The target was a sigma 54-interacting transcriptional regulator from Enterobacteriaceae.

Target sequence: LNVLISGETGTGKELVAKAIHEASPRAVNPLVYLNCAALPESVAESELFGHVKGAVTGAISNRSGKFEMADNGTLFLDEIGELSLALQAKLLRVLQYGDIQRVGDDRSLRVDVRVLAAT

Starting nanobody (VHH), numbered sequentially along the chain: QVQLVESGGGLVQAGGSLRLSCAASESISSFFSMGWFRQAPGPEREFVATISIDDGITYYRNSVKGRFTISRDNAKNTVYLQMNNMKPEDTAVYYCAAGNRRKMKSVDSVDYWGQGTQVTVSS

Predicted starting complex, target first:
Amino acid sequence: LNVLISGETGTGKELVAKAIHEASPRAVNPLVYLNCAALPESVAESELFGHVKGAVTGAISNRSGKFEMADNGTLFLDEIGELSLALQAKLLRVLQYGDIQRVGDDRSLRVDVRVLAAT
Amino acid sequence: QVQLVESGGGLVQAGGSLRLSCAASESISSFFSMGWFRQAPGPEREFVATISIDDGITYYRNSVKGRFTISRDNAKNTVYLQMNNMKPEDTAVYYCAAGNRRKMKSVDSVDYWGQGTQVTVSS
Repeated sequence: LNVLISGETGTGKELVAKAIHEASPRAVNPLVYLNCAALPESVAESELFGHVKGAVTGAISNRSGKFEMADNGTLFLDEIGELSLALQAKLLRVLQYGDIQRVGDDRSLRVDVRVLAAT
Repeated sequence: QVQLVESGGGLVQAGGSLRLSCAASESISSFFSMGWFRQAPGPEREFVATISIDDGITYYRNSVKGRFTISRDNAKNTVYLQMNNMKPEDTAVYYCAAGNRRKMKSVDSVDYWGQGTQVTVSS
């Protein structure tokens, strides 16, 4: 099950996310972190979903995204409200269907990721 | 069409070493993963070792950890499997594999297969 963590800045949300992950059946699998606040949309999209060569400026090779790195594990998305509405919609579809698409690629990939989000 | 060509198979004594090579017909940077599966007598190919092409993270079957090493040479479009301290149970046809998944650890995640090379370990 996916979880929203709410609280004031500096309240230890990362510690809560780590505790949730370590208490879960996924504890032996990766806990992957991304702070959404620090990145422009194209960088954030590529960080989340990866890209194929040539999909964005400077993309000289394929890159896997955070969802793939967190497969079978947990992805902690801090400051999720900082994502653009377009990225939030894309994220919701991923949560509903369990498929991702890399930037610049029409093919879908199946992932099994528990998402912990923080505002 | 993507082609994967294995070489380096053969007969080796137990405790010996072999190095397998897999040459790809296109840049290996066009895949997300490459690696090796094997099939002993029986119905299933099994995961041996794979490498995520973008960051070089490697995955090994538990029974080969510490004995086998996967590596790559991007300039030669080639992936290698160095097999040390070989055991009779390593006897199998070894298949090069490439795929669109970062973590390629099952046959379902493989998009391209080589034709296979026989490896036989004698006691």

All structures and binding outcomes described here came from a prediction model, and none was measured.

When introduced into the starting binder, S30T+F32Q+N100L severely impaired predicted binding. The binder's Phe32, in CDR1, had rested against the target's Val52, Asn62 and Arg102, while Asn100, in CDR3, had hydrogen-bonded to the target's Arg102 and Arg107. The binder's Ser30 had only grazed the target. The variant had no reliable pose, so losing the aromatic ring or the polar amide was a plausible but unconfirmed cause.

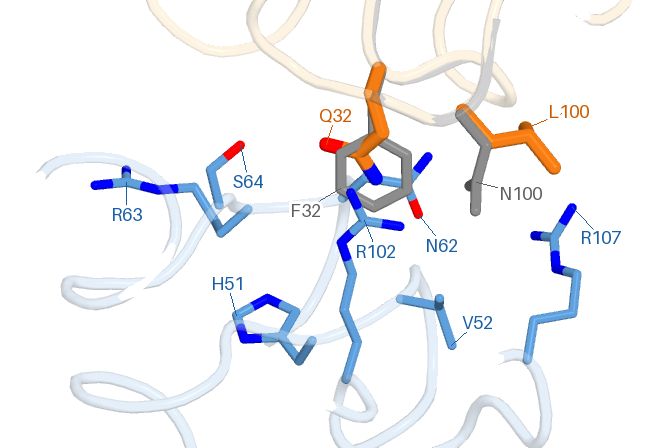
F32Q and N100L, overlaid on the earlier pose near the target's Val52, Asn62, Arg102 and Arg107, with old side chains gray, new ones orange and target residues blue. Here and below, any dashes link polar atoms that lie close in one sampled model; the description keeps to bonds found in a majority of the models.

For F32Y+N100D+R101Y, the predicted change in binding was a large decrease. The binder's Arg101, in CDR3, had formed a salt bridge with the target's Asp71 and a hydrogen bond to the backbone of its Arg110. Tyrosine could not supply that charge. Aspartate at binder position 100 might have suited the nearby target arginines, but the model could not place this variant with confidence.

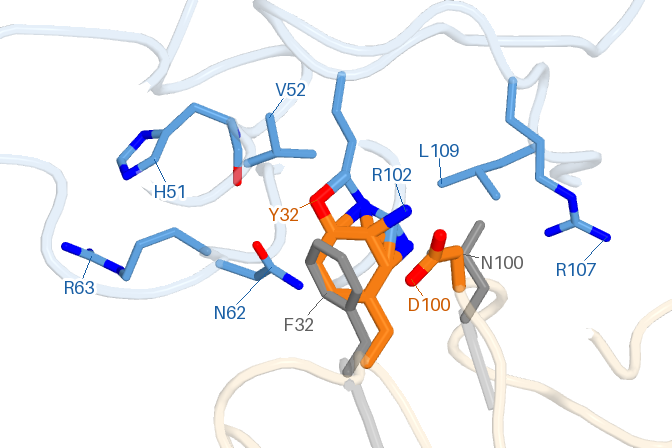
F32Y and N100D with the target's Val52, Asn62, Arg102 and Arg107.

Carrying D55R+K105R, the binder was predicted to interact with the target far more weakly than the current lead, still the starting design. Neither Asp55 in CDR2 nor Lys105 in CDR3 had held a steady contact, and the variant gave no dependable pose. The contacts therefore did not explain the loss.

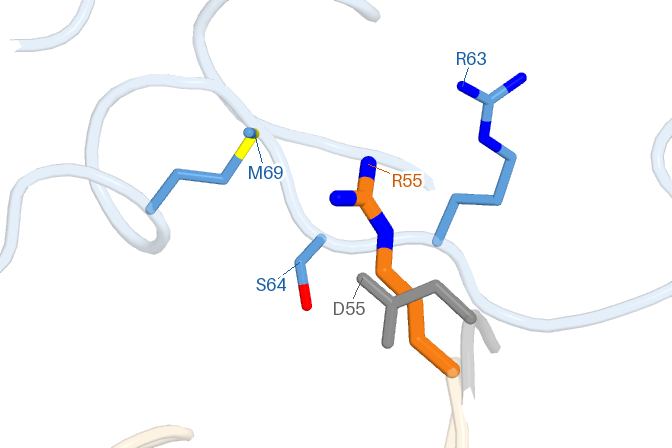
D55R with the target's Arg63, Ser64 and Met69.

Introducing S29T+F32S+K103N into the binder sharply lowered its predicted affinity. In CDR1, Ser29 had made a backbone hydrogen bond to the target's Asn62, and in CDR3, Lys103 had just reached the target's Asp71. Threonine could in principle keep a backbone bond, whereas serine could not cover the surface that the binder's Phe32 ring had. With no credible pose, the missing ring remained only a suspect.

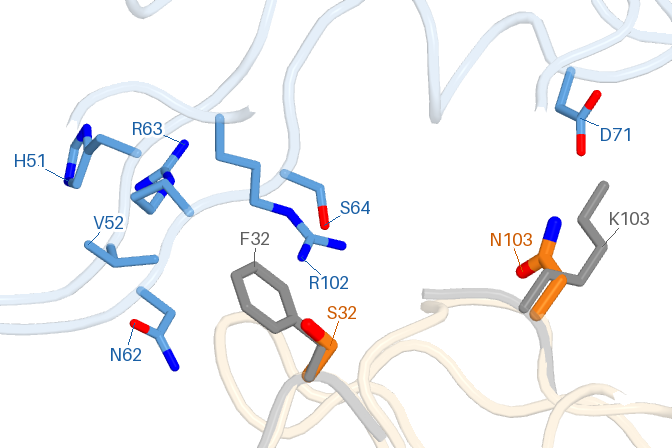
F32S and K103N, overlaid on the earlier pose near the target's Val52, Asn62, Asp71 and Arg102.

Given N100D+R101K+R102K, the model expected greatly diminished binding. The binder's Arg102, in CDR3, had lain against the target's Ser64 and Glu68, and its Arg101 had paired with the target's Asp71. Lysine keeps the charge but lacks arginine's flat, multiply hydrogen-bonding tip. That may have mattered, although Asn100 changed too and no convincing complex emerged.

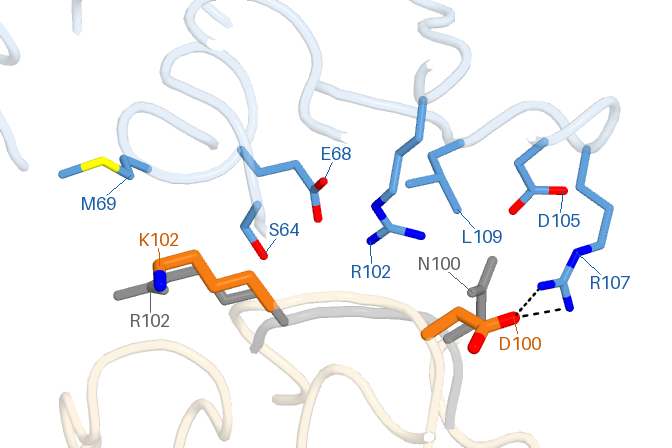
N100D and R102K with the target's Ser64, Glu68, Arg102 and Arg107.

The D55R+R102Y+K105R variant showed improved predicted binding and became the current lead. The binder's Tyr102 kept the contacts with the target's Ser64 and Glu68 and added Met69, which like Glu68 lies in a helix. The binder's Arg55 packed against the target's Arg63 and Met69 and hydrogen-bonded to Ser64, despite the like charges of Arg63 and Lys66 nearby. Its Arg105 brushed the target's Asn72. Elsewhere, the binder's Phe32 traded the target's Val52 for Ser64, and its Lys103 bonded to the backbone of the target's Asp71.

Because D55R+K105R alone had fared badly, R102Y made the difference in this background. The ring probably suited the nonpolar Met69 better than arginine had, and dropping a positive charge may have made Arg55 easier to accommodate.

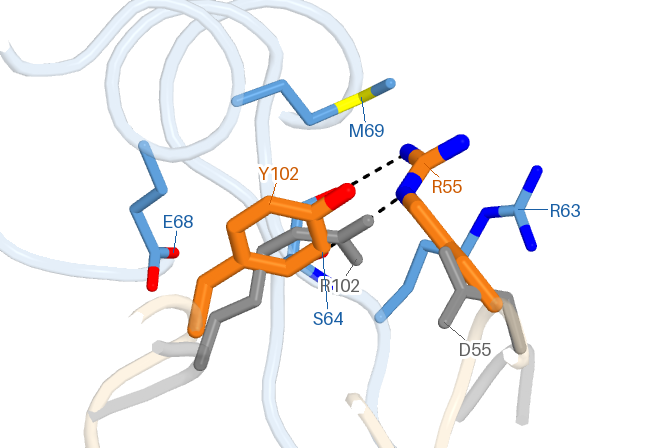
R102Y and D55R with the target's Arg63, Ser64, Glu68 and Met69.

When introduced into the current lead, S52A+N100F had essentially no effect on predicted binding, and the pair was not kept. In this lead, the binder's Asn100 had been left with only a backbone hydrogen bond to the target's Arg102. Phenylalanine preserved it and added packing against the target's Arg107 and Leu109, without net benefit. Binder position 52, in CDR2, made no lasting contact as either residue.

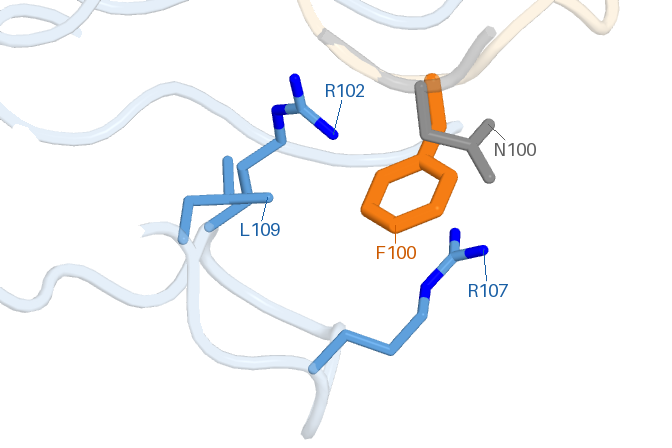
N100F with the target's Arg102, Arg107 and Leu109.

The predicted effect of F32Y+R101K+Y102W was a steep drop in binding. These conservative-looking replacements altered the binder's Phe32 on the target's Asn62 to Ser64 loop, its Arg101 at the target's Asp71, and its Tyr102 against the target's helix. An added hydroxyl, a shorter cation or a larger ring could each have spoiled the fit. No trustworthy pose was available to distinguish them.

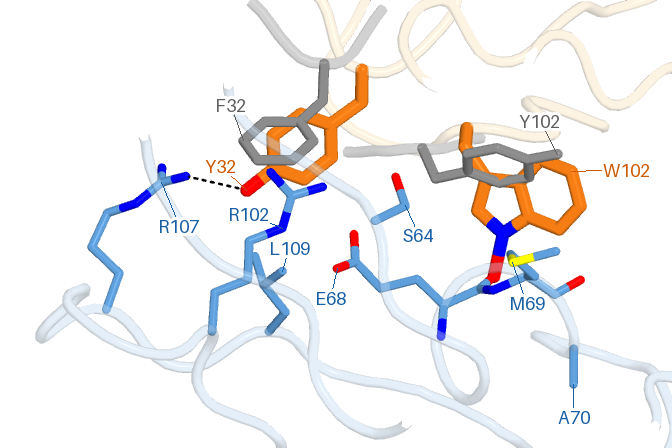
F32Y and Y102W with the target's Ser64, Glu68, Met69 and Arg102.

With D54Y+Y102V, the binder formed a modelled interaction far weaker than that of the current lead. Its Asp54, in CDR2, had sat against the target's Arg63 and hydrogen-bonded to both the backbone and side chain of Ser64. Tyrosine put a bulky ring in place of that compact carboxylate, while valine probably lacked Tyr102's reach across the target's Glu68 and Met69. The variant's placement was left unresolved.

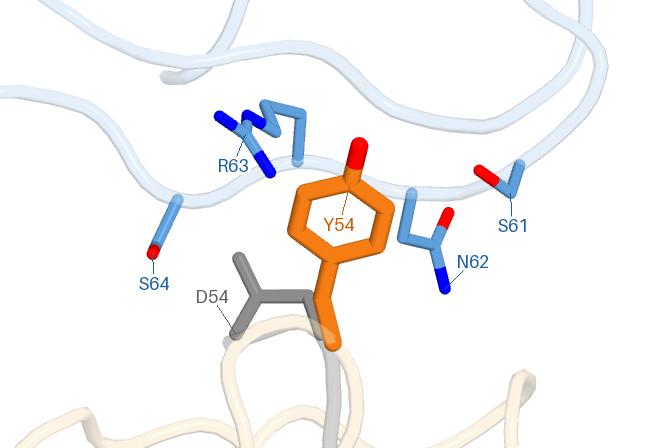
D54Y, overlaid on the earlier pose near the target's Asn62, Arg63 and Ser64.

Introducing N100F+M104F raised the binder's predicted affinity, and both replacements were carried forward. The binder's Phe100 kept the backbone bond to the target's Arg102 and lay against Arg107, a favorable type of neighbor for an aromatic ring. Binder position 104, in CDR3, had no steady contact before or after. The binder's Asp54 gained packing on the target's Ser64, while its Lys103 lost the bond to the target's Asp71. Since N100F had been neutral alongside S52A, Phe104 may have helped indirectly, but neither replacement was tested alone.

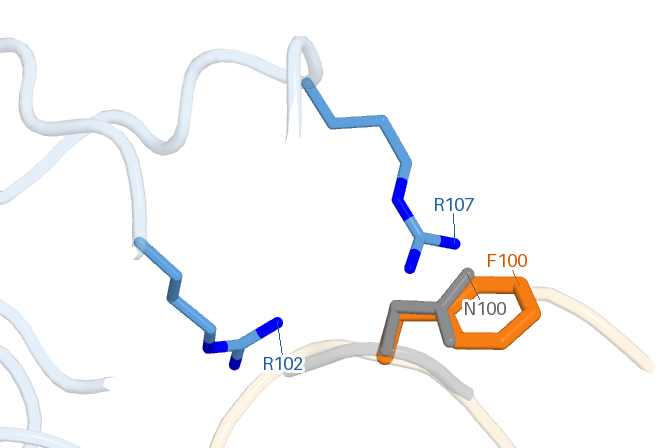
N100F with the target's Arg102 and Arg107.

Given S29F+I57L+R105Y, the model expected much poorer binding. The binder's Ser29 had bonded through its backbone to the target's Asn62, its Ile57 in CDR2 had skimmed the target's Met69, and its Arg105 had rested on the target's Asn72. Large rings next to these polar loop residues may have fitted poorly, though there was no reliable pose to show it.

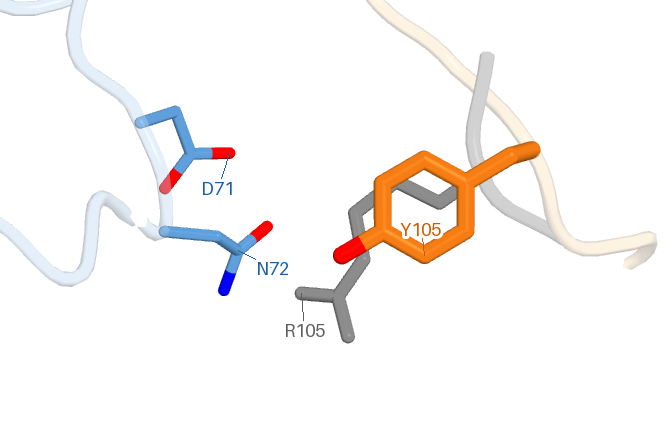
R105Y, overlaid on the earlier pose near the target's Asp71 and Asn72.

The I53L+V107S variant showed about the same predicted binding as the current lead and was set aside. Neither binder position, 53 in CDR2 or 107 in CDR3, engaged the target steadily before or after replacement, which was consistent with the neutral result.

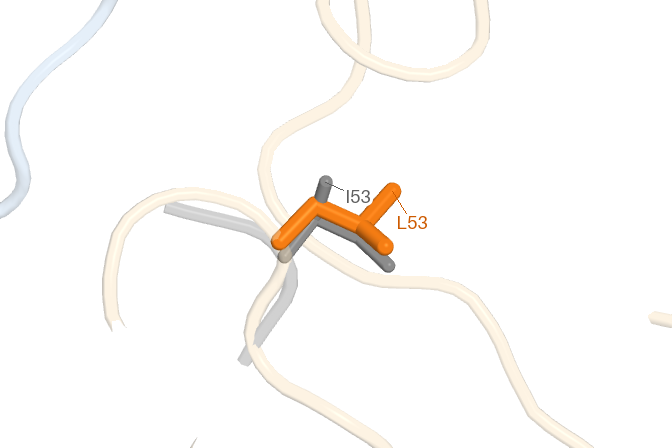
I53L, with no target residue close enough to be drawn.

When introduced into the lead, F32I+Y59W impaired predicted binding, though the variant retained a pose. The binder's Ile32 touched the same target residues as Phe32 had: Asn62, Arg63, Ser64 and Arg102. In CDR2, Trp59 lost Tyr59's marginal contact with the target's Met69.

The surroundings also shifted. The backbone bond to the target's Asn62 passed from the binder's Ser29 to Ser30, and the binder's Asp54 and Phe100 lost their packing on the target's Ser64 and Arg107, respectively. New contacts from the binder's Asp54 to the target's Arg63 backbone, and from its Arg101 to the target's Leu109, did not compensate. A branched side chain may have seated CDR1 less well than a flat ring, but Y59W could equally have contributed.

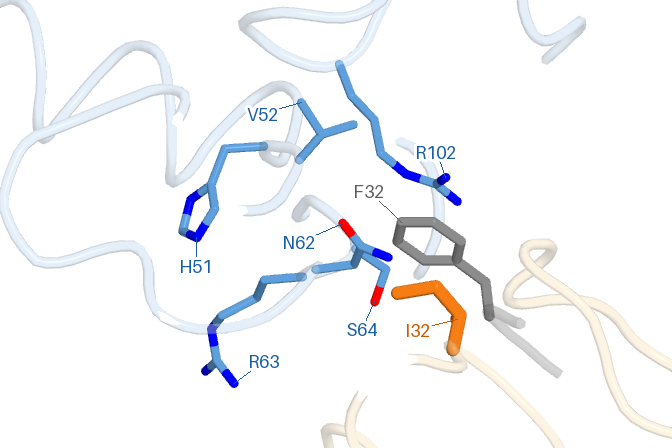
F32I with the target's Asn62, Arg63, Ser64 and Arg102.

For F32T+D54H+K103R, the computed change in binding was a large decrease. The binder's Phe32 and Asp54 had both gripped the target loop around Arg63 and Ser64, so shrinking one and removing the other's negative charge plausibly undid that grip. The binder's Lys103 had been only in glancing contact with the target's Pro30 and Asp71. The model settled on no firm arrangement for the variant.

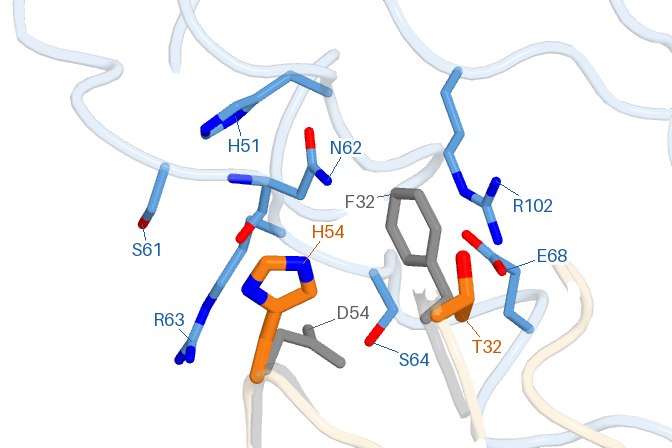
F32T and D54H, overlaid on the earlier pose near the target's Asn62, Arg63, Ser64 and Arg102.

Carrying K103R+S106N+D108S, the binder was predicted to interact with the target more strongly than the current lead, which it replaced. None of the new CDR3 side chains made a steady contact, and Arg103 gave up Lys103's faint touch on the target's Pro30 and Asp71. Their contacts thus did not account for the gain. An indirect effect on CDR3 shape was possible, since in this design the binder's Arg105 hydrogen-bonded to the target's Asn72 and to the backbone of Asp71.

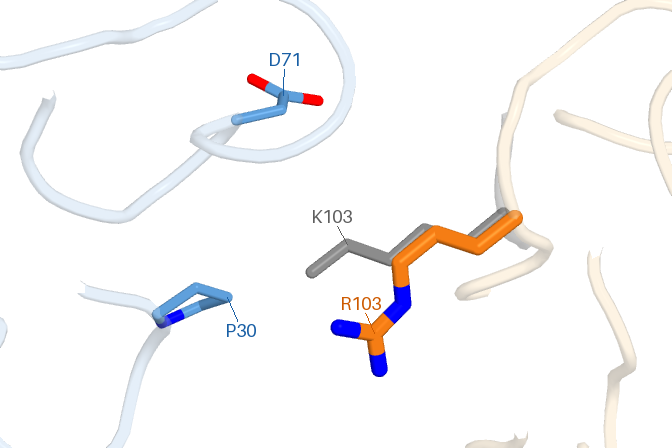
K103R with the target's Pro30 and Asp71.

Introducing F100L+Y102M+R105L greatly lowered predicted affinity. The replacements removed the binder's rings from the target's Arg107 and from its Ser64, Glu68 and Met69 patch. Leucine also could not reproduce Arg105's hydrogen bonds at the target's Asp71 and Asn72. No well-defined pose remained, suggesting that nonpolar bulk alone was insufficient at one or more of these positions.

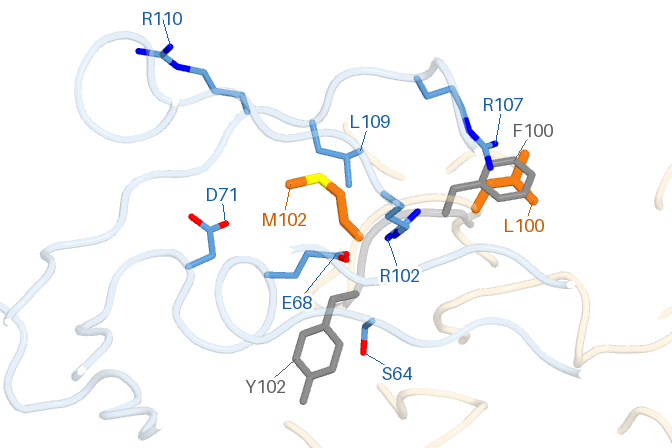
Y102M and F100L, overlaid on the earlier pose near the target's Ser64, Glu68, Arg102 and Arg107.

Given I53L+V107S, this time in the newer lead, the model expected essentially unaltered binding. Both binder positions again stayed out of regular contact with the target, and the pair was not adopted.

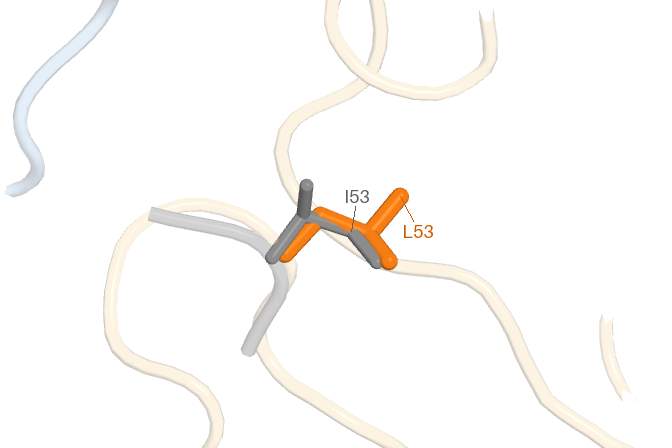
I53L, with no target residue near enough to appear.

The F31Y+D54Y+I57V variant showed strongly reduced predicted binding. The binder's Phe31, in CDR1, and its Ile57 had made only light contact with the target's Asn62 and Met69, respectively. Its Asp54, by contrast, had been hydrogen-bonded to the target's Ser64 and packed against Arg63. That made D54Y the likeliest cause, although the variant could not be placed reliably.

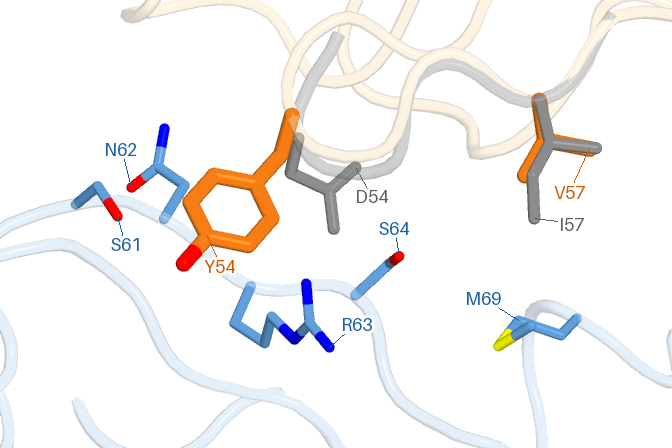
D54Y and I57V, overlaid on the earlier pose near the target's Arg63, Ser64 and Met69.

The best design overall carried D55R+N100F+R102Y+K103R+M104F+K105R+S106N+D108S. It was predicted to bind far better than the starting nanobody, with moderate confidence in the modelled interface.

Final sequence: QVQLVESGGGLVQAGGSLRLSCAASESISSFFSMGWFRQAPGPEREFVATISIDRGITYYRNSVKGRFTISRDNAKNTVYLQMNNMKPEDTAVYYCAAGFRYRFRNVSSVDYWGQGTQVTVSS

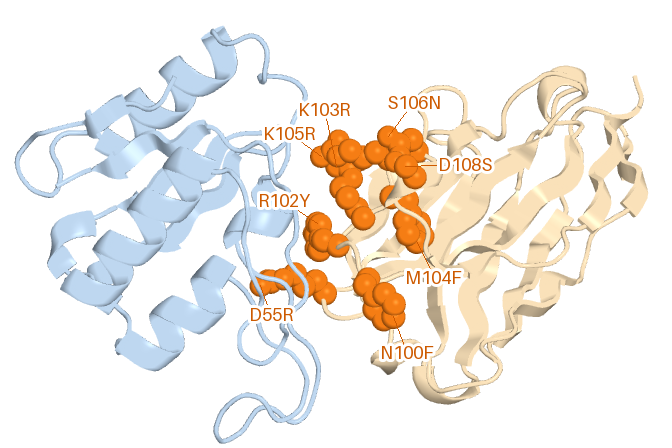
The whole final complex, with the target pale blue, the binder pale orange and side chains that differ from the start as orange spheres.

The predictions favored a binder that held the target's Asn62 to Ser64 loop with a backbone hydrogen bond from Ser29, a plain aromatic ring at position 32 and a compact, acidic hydrogen-bond acceptor at 54. Against the target's Ser64, Glu68 and Met69, they favored tyrosine at binder position 102, the only replacement whose benefit was isolated. Arginine at binder position 55 worked in its company. The target's Asp71 and Asn72 were best served by binder arginines at 101 and 105, supplying a salt bridge and hydrogen bonds, while phenylalanine at 100 suited the target's Arg107.

The predictions disfavored every variant that replaced the binder's Phe32, Asp54, Arg101 or Tyr102, even conservatively, as well as D55R+K105R without Tyr102. Those losses all came from combined replacements, so the case for any single position remained an inference. Binder positions 53 and 107 tolerated the replacements tried, but lack of contact did not guarantee neutrality: changes at CDR3 positions 103, 104, 106 and 108 accompanied predicted gains without steadily touching the target.